# Refining a nanobody against a glyoxalase family protein

The target is Glyoxalase/bleomycin resistance protein/dioxygenase.

Target sequence: MVRQIAPLFFTVDIPRTLAYYKEKLGFECLGTWQDPPVYAIVARDRQVIHFRCAPPPTPNPDKYRDELLDAYLFVEDADALYAEYAAQGVEFTRGVANMPWHSREFVVKDCDGRLLAFGANL

Starting nanobody, numbered sequentially along the chain: QVQLQESGGGLVQAGGSLRLSCTYSGQSFLILSMGWFRQAPGKERETVATISTIIGETQYADAVKGRFTISRDNAKDTVYLEMNSLKPEDTAVYYCASRDYSDDGTVYMNWGQGTQVTVSS

This is the structural model for those sequences.
């Protein structure tokens, strides 16, 4: 039985990334390791993301043209979350809309240029 | 409910070695880390070593670096502390602990009952 799955993202600046995820995206830090930190865990609504201090891979040059997502988060209310994030000044690469694949979703560009999609089933 | 069970403590001569084991049992949404702490008589409990349960990142107190090694066996839900080159100042009750993330969104600590390590000169 697979019990859990979580992304492991790289950043060269864990303190800055933790601040962004807390202040902008509503994630709480569950722990950090070493000083300065080389590894951290954040969570929101029991969903977990890991960060490791390392240079991120060079992005695919078509990442933003082709919307090459780093994660997709299923949410219960895409409009409510979109409004929350908009009030925090989050950068969206795609505003909340109904998609042909029966999802109401939006896409965020995070502090390191990752693309996170948030969607609810219609 | 989560339970932690330590074993492997005892009496050893200075310069000797011991291996402590700690078995984690019960259900938890996510175990963030496990570790070993110690408390000598009349002193506050202090961190000895910790290990993240996902990536295996470790951290050690300065007093034990190079002498103690923390490791884990995820298949057995067990964390070990290999203690080498033991000194009389390592004498303490050693506690296993876990930091857990519960399914209601809180972080909490679980503690074992402790195992005595006594290093004689």

Every structure and binding outcome here comes from computation, and none has been measured.

## 1. Tyr101Trp

In the binder's CDR3, Tyr101 rests against the target's Leu30, Ala43, Arg46 and Val48. With tryptophan in its place, predicted binding is weaker, and the starting design remains the baseline. The variant has no reliable placement on the target, so its contacts are unknown. The double ring may be too bulky for the space tyrosine fills.

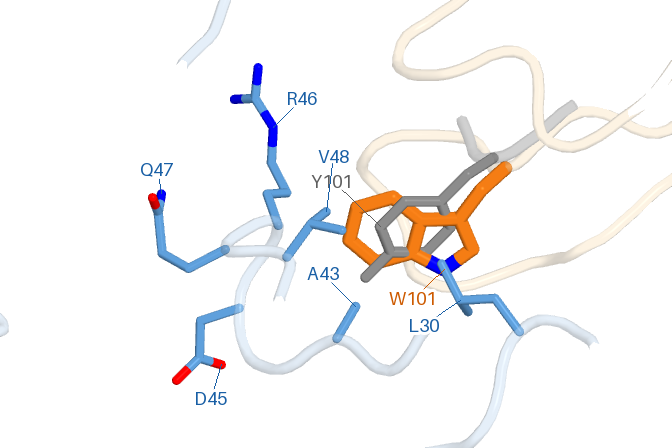
Tyr101Trp overlaid on the earlier pose, with the old side chain gray, the new one orange, and target residues including Leu30, Ala43, Arg46 and Val48 blue. Only one of the repeated predictions is pictured each time, with dashes for its possible hydrogen bonds; the text goes by what most predictions agree on, which may be fewer bonds.

## 2. Glu57Ile

Glu57 in CDR2 lies against the target's Trp33 and Val38. Isoleucine is expected to enhance affinity, and this variant becomes the baseline. Ile57 keeps both neighbours and also reaches the target's Gln34 and Tyr39. A branched hydrocarbon probably suits this largely nonpolar patch better than a carboxylate, which is costly to shield from water.

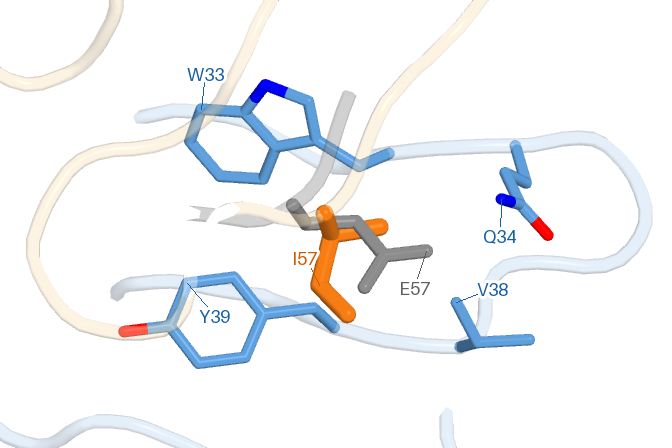
Glu57Ile with target residues Trp33, Gln34, Val38 and Tyr39.

## 3. Val107Leu

Val107 in CDR3 only grazes the target's Leu30. The leucine variant is expected to be a weaker binder, so valine stays. The longer side chain actually makes fuller contact with that target leucine, so the contacts do not explain the loss.

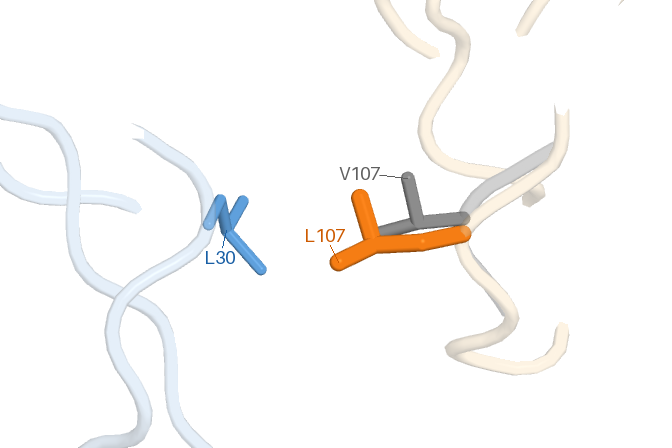
Val107Leu beside the target's Leu30.

## 4. Ser52Gly/Thr58Arg/Gly105Ser

In CDR2, Ser52 touches the target's Trp33 and Tyr39, and the backbone of Thr58 hydrogen-bonds to the target's Gln34. Gly105 in CDR3 brushes the target's Arg46. When all three are replaced, the modelled interface deteriorates, and the baseline is unchanged.

No dependable binding geometry emerges. Glycine at 52 could remove useful packing and loosen the loop, but either of the other replacements might be responsible.

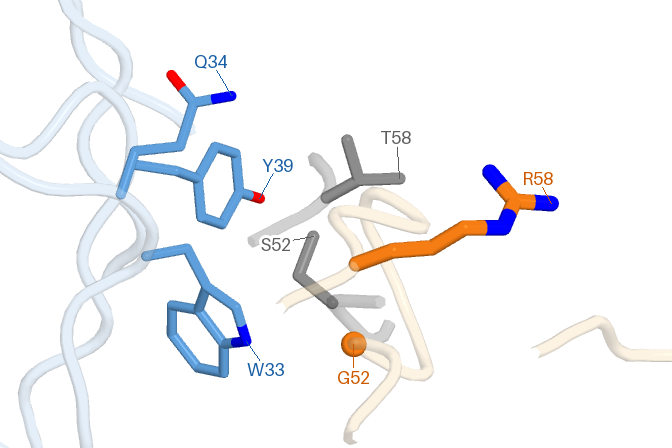
Ser52Gly/Thr58Arg with target residues Trp33, Gln34 and Tyr39.

## 5. Gln27Arg

Gln27 in CDR1 has no consistent partner on the target. Predicted binding is about the same with arginine, which is not carried forward. Arg27 does reach the target's Arg3, but this brings two positive charges together. Repulsion may cancel the added packing, or this peripheral contact may matter little.

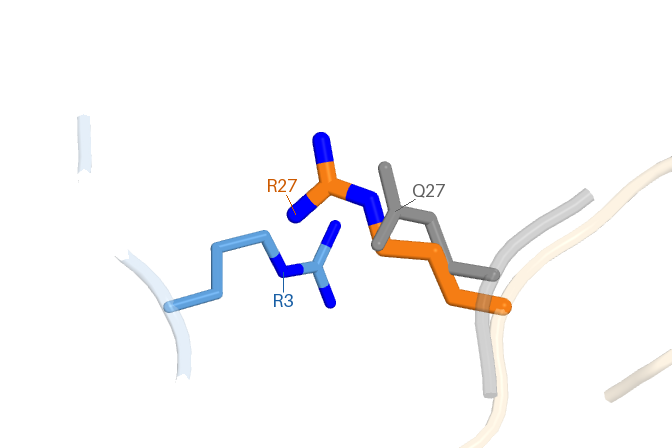
Gln27Arg beside the target's Arg3.

## 6. Leu30Pro/Ser102Asp/Asp103Gln

The binder's own Leu30, in CDR1, leans on the target's Val48, while Ser102 and Asp103 in CDR3 skim the target's Arg46. This combination is expected to reduce affinity sharply and is set aside.

The variant cannot be placed with confidence. Proline gives up leucine's nonpolar reach and constrains the backbone, which could distort CDR1, although its effect cannot be separated from the CDR3 changes.

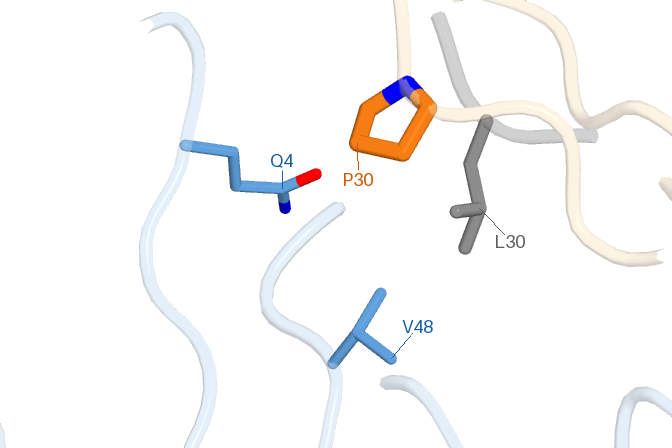
Leu30Pro in the binder, with target residues Gln4 and Val48.

## 7. Ile54Val

Ile54 in CDR2 sits against the target's His50. Shortening it to valine leaves predicted binding essentially unchanged, and the baseline keeps isoleucine. Val54 touches the target's Tyr39 as well as His50. Both side chains are nonpolar and branch next to the backbone, so the extra carbon seems dispensable.

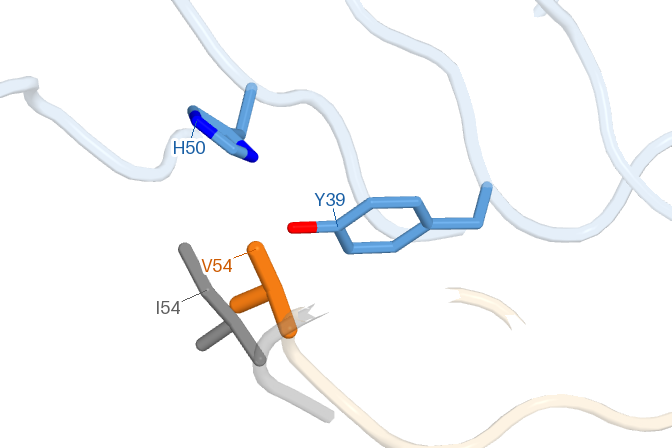
Ile54Val with target residues Tyr39 and His50.

## 8. Thr53Glu/Gln59Phe/Arg99Met

The binder's Thr53 lightly touches the target's Tyr39 and Ile41. Gln59, also in CDR2, meets the target's Trp33 and Gln34 and hydrogen-bonds to the latter's backbone. Arg99 in CDR3 bonds to the backbone of the target's Leu30. Predicted binding is far weaker after these replacements, and none is kept.

There is no trustworthy pose to inspect. Phenylalanine and methionine cannot reproduce the side-chain hydrogen bonds, and glutamate brings charge toward a nonpolar surface. Any of these could contribute.

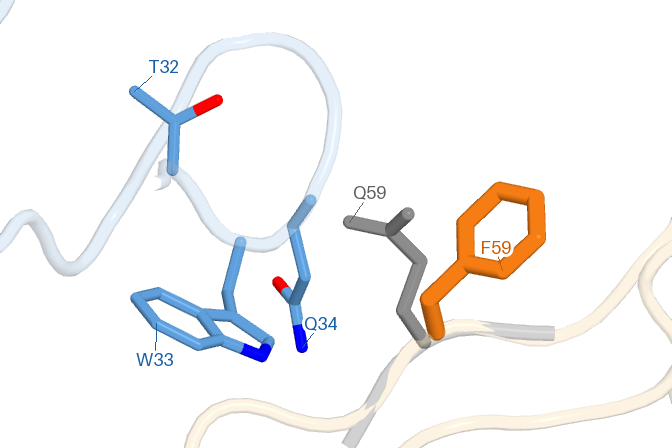
Gln59Phe overlaid on the earlier pose, with target residues Thr32, Trp33 and Gln34.

## 9. Asp104Gly

Asp104 in CDR3 makes only glancing contact with the target's Arg46. The glycine variant is expected to be a much weaker binder, so aspartate stays. No convincing complex is predicted, and so faint a contact hardly explains the loss. Aspartate may offer longer-range attraction to the arginine, or glycine may leave CDR3 too flexible.

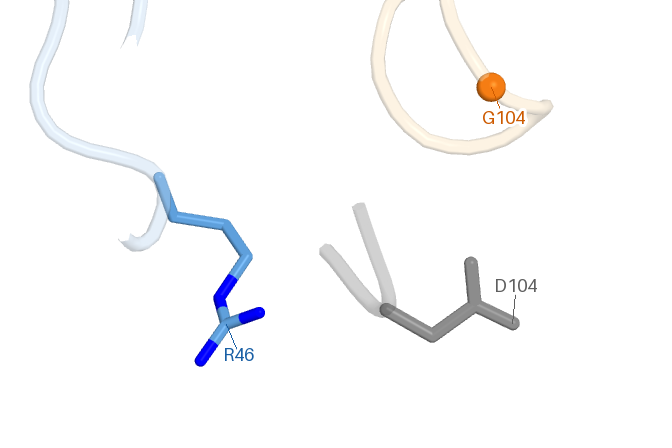
Asp104Gly overlaid on the earlier pose, with the target's Arg46.

## 10. Ser52Met/Ile55Ala/Gly105Glu

In CDR2, Ser52 contacts the target's Trp33 and Tyr39, and Ile55 contacts the target's Tyr39 and Arg52. Gly105 in CDR3 just reaches the target's Arg46. The modelled interface improves, and all three replacements enter the baseline.

Met52 keeps serine's partners and extends to the target's Ile41, while Ala55 retains only Tyr39. Glu105 lies against the target's Arg46 and Asp45, despite sharing the latter's charge. Elsewhere, the binder's Phe29 loses a backbone hydrogen bond to the target's Gln4. Fuller nonpolar packing by methionine may outweigh these apparent costs, but no variant tests it alone.

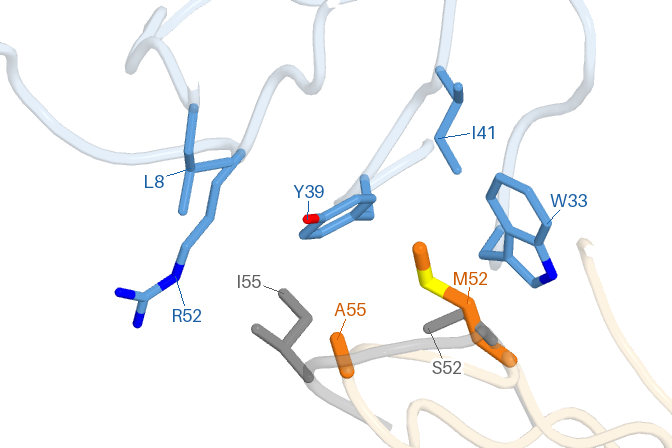
Ser52Met/Ile55Ala with target residues Leu8, Trp33, Tyr39, Ile41 and Arg52.

## 11. Phe29Tyr

Phe29 in CDR1 lies against the target's Arg46. Tyrosine, which adds a hydroxyl group, is expected to reduce affinity greatly, and phenylalanine is retained. The variant's position on the target is uncertain. The hydroxyl may crowd its neighbours or be buried without a hydrogen-bond partner.

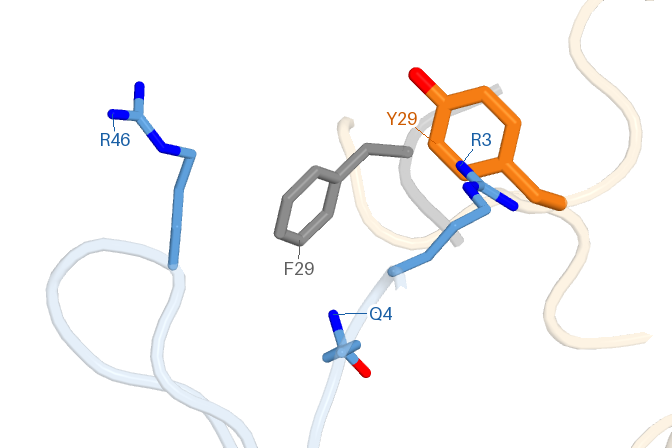
Phe29Tyr overlaid on the earlier pose, with target residues Arg3, Gln4 and Arg46.

## 12. Phe29Pro

The same binder phenylalanine, next to the target's Arg46, now becomes proline. Predicted binding is much weaker, and the baseline stands. Again no reliable pose emerges. Proline removes the aromatic ring and restricts the loop. Taken with the tyrosine result, this suggests that the site closely fits phenylalanine.

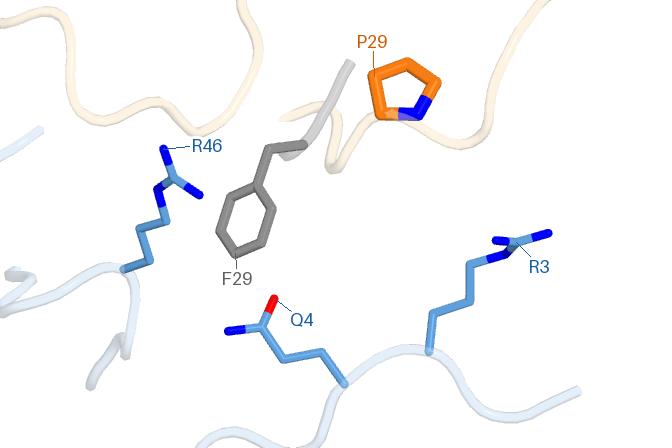
Phe29Pro with target residues Arg3, Gln4 and Arg46.

## 13. Leu30Phe/Ile54Leu/Tyr101His

In the current baseline, the binder's Leu30 touches the target's Val48, and Ile54 only grazes the target's His50. Tyr101 in CDR3 covers the target's Leu30, Ala43 and Arg46. The modelled interface deteriorates severely with these replacements, and they are dropped.

Without a credible complex, the cause is unclear. Histidine is smaller and more polar than tyrosine and may cover the patch poorly, but the new shapes at binder positions 30 and 54 could matter just as much.

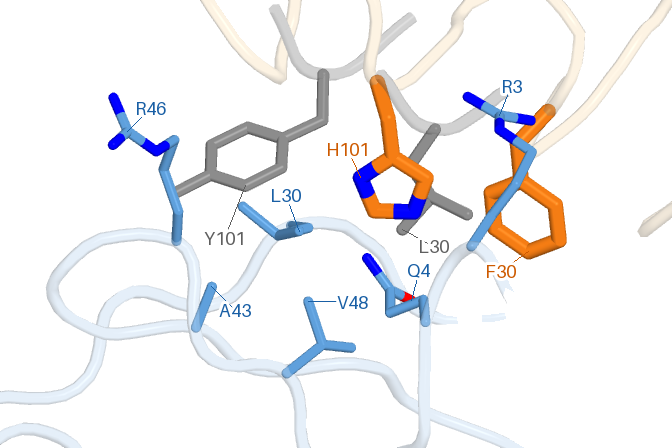
Leu30Phe/Tyr101His overlaid on the earlier pose, with target residues including Leu30, Ala43, Arg46 and Val48.

## 14. Asp103Tyr

Asp103 in CDR3 has only marginal contact with the target's Arg46. With tyrosine here, the nanobody is expected to be a stronger binder, and it becomes the baseline. Tyr103 hydrogen-bonds to that arginine through its own backbone. The benefit may therefore come from how the loop settles, more than from contact by the ring.

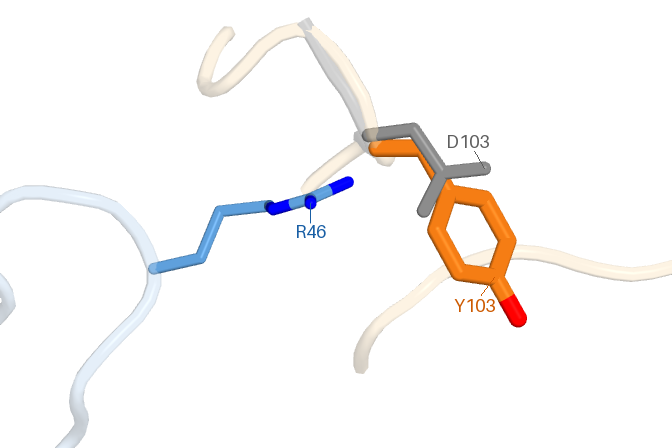
Asp103Tyr beside the target's Arg46.

## 15. Leu32Val

Leu32 in CDR1 bridges the target's Leu30 and Trp33. Predicted binding is far weaker with valine, so leucine stays. Val32 still touches the target's Leu30 but no longer reaches Trp33, probably leaving a gap in the nonpolar packing. A salt bridge appears between the binder's Glu105 and the target's Arg46, yet it does not make up the loss.

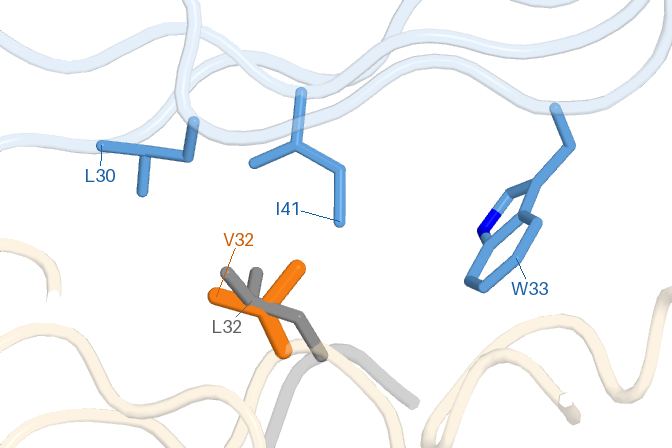
Leu32Val with target residues Leu30, Trp33 and Ile41.

## The final design and what the target wants

The best design carries Ser52Met/Ile55Ala/Glu57Ile/Asp103Tyr/Gly105Glu. It is expected to be a much stronger binder than the starting nanobody, although confidence in its modelled interface is only moderate.

Final sequence: QVQLQESGGGLVQAGGSLRLSCTYSGQSFLILSMGWFRQAPGKERETVATIMTIAGITQYADAVKGRFTISRDNAKDTVYLEMNSLKPEDTAVYYCASRDYSYDETVYMNWGQGTQVTVSS

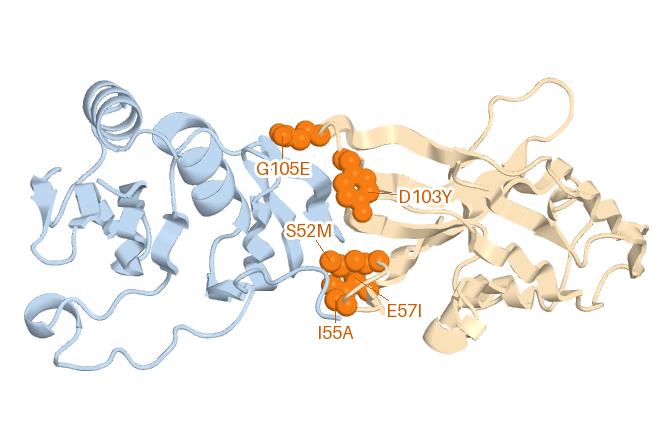
The whole final complex, with the target pale blue, the binder pale orange and side chains that differ from the start as orange spheres.

The predictions favor nonpolar coverage of the target strands bearing Leu30, Trp33, Val38, Tyr39 and Ile41. On the binder, that means leucine's reach at 32, isoleucine over glutamate at 57, and possibly methionine at 52. Either isoleucine or valine serves at 54, beside the target's His50.

Around the target's Arg46, they favor a binder with Phe29, Tyr101, Tyr103 and Asp104. Hydrogen bonds from the binder's Arg99 side chain and Thr58 backbone also persist, though neither position is tested alone.

The predictions argue against shortening binder residue 32, enlarging 101 or 107, putting tyrosine or proline at 29, or placing glycine at 104. Fit appears to matter more than contact alone, since even a new salt bridge can accompany much weaker predicted binding.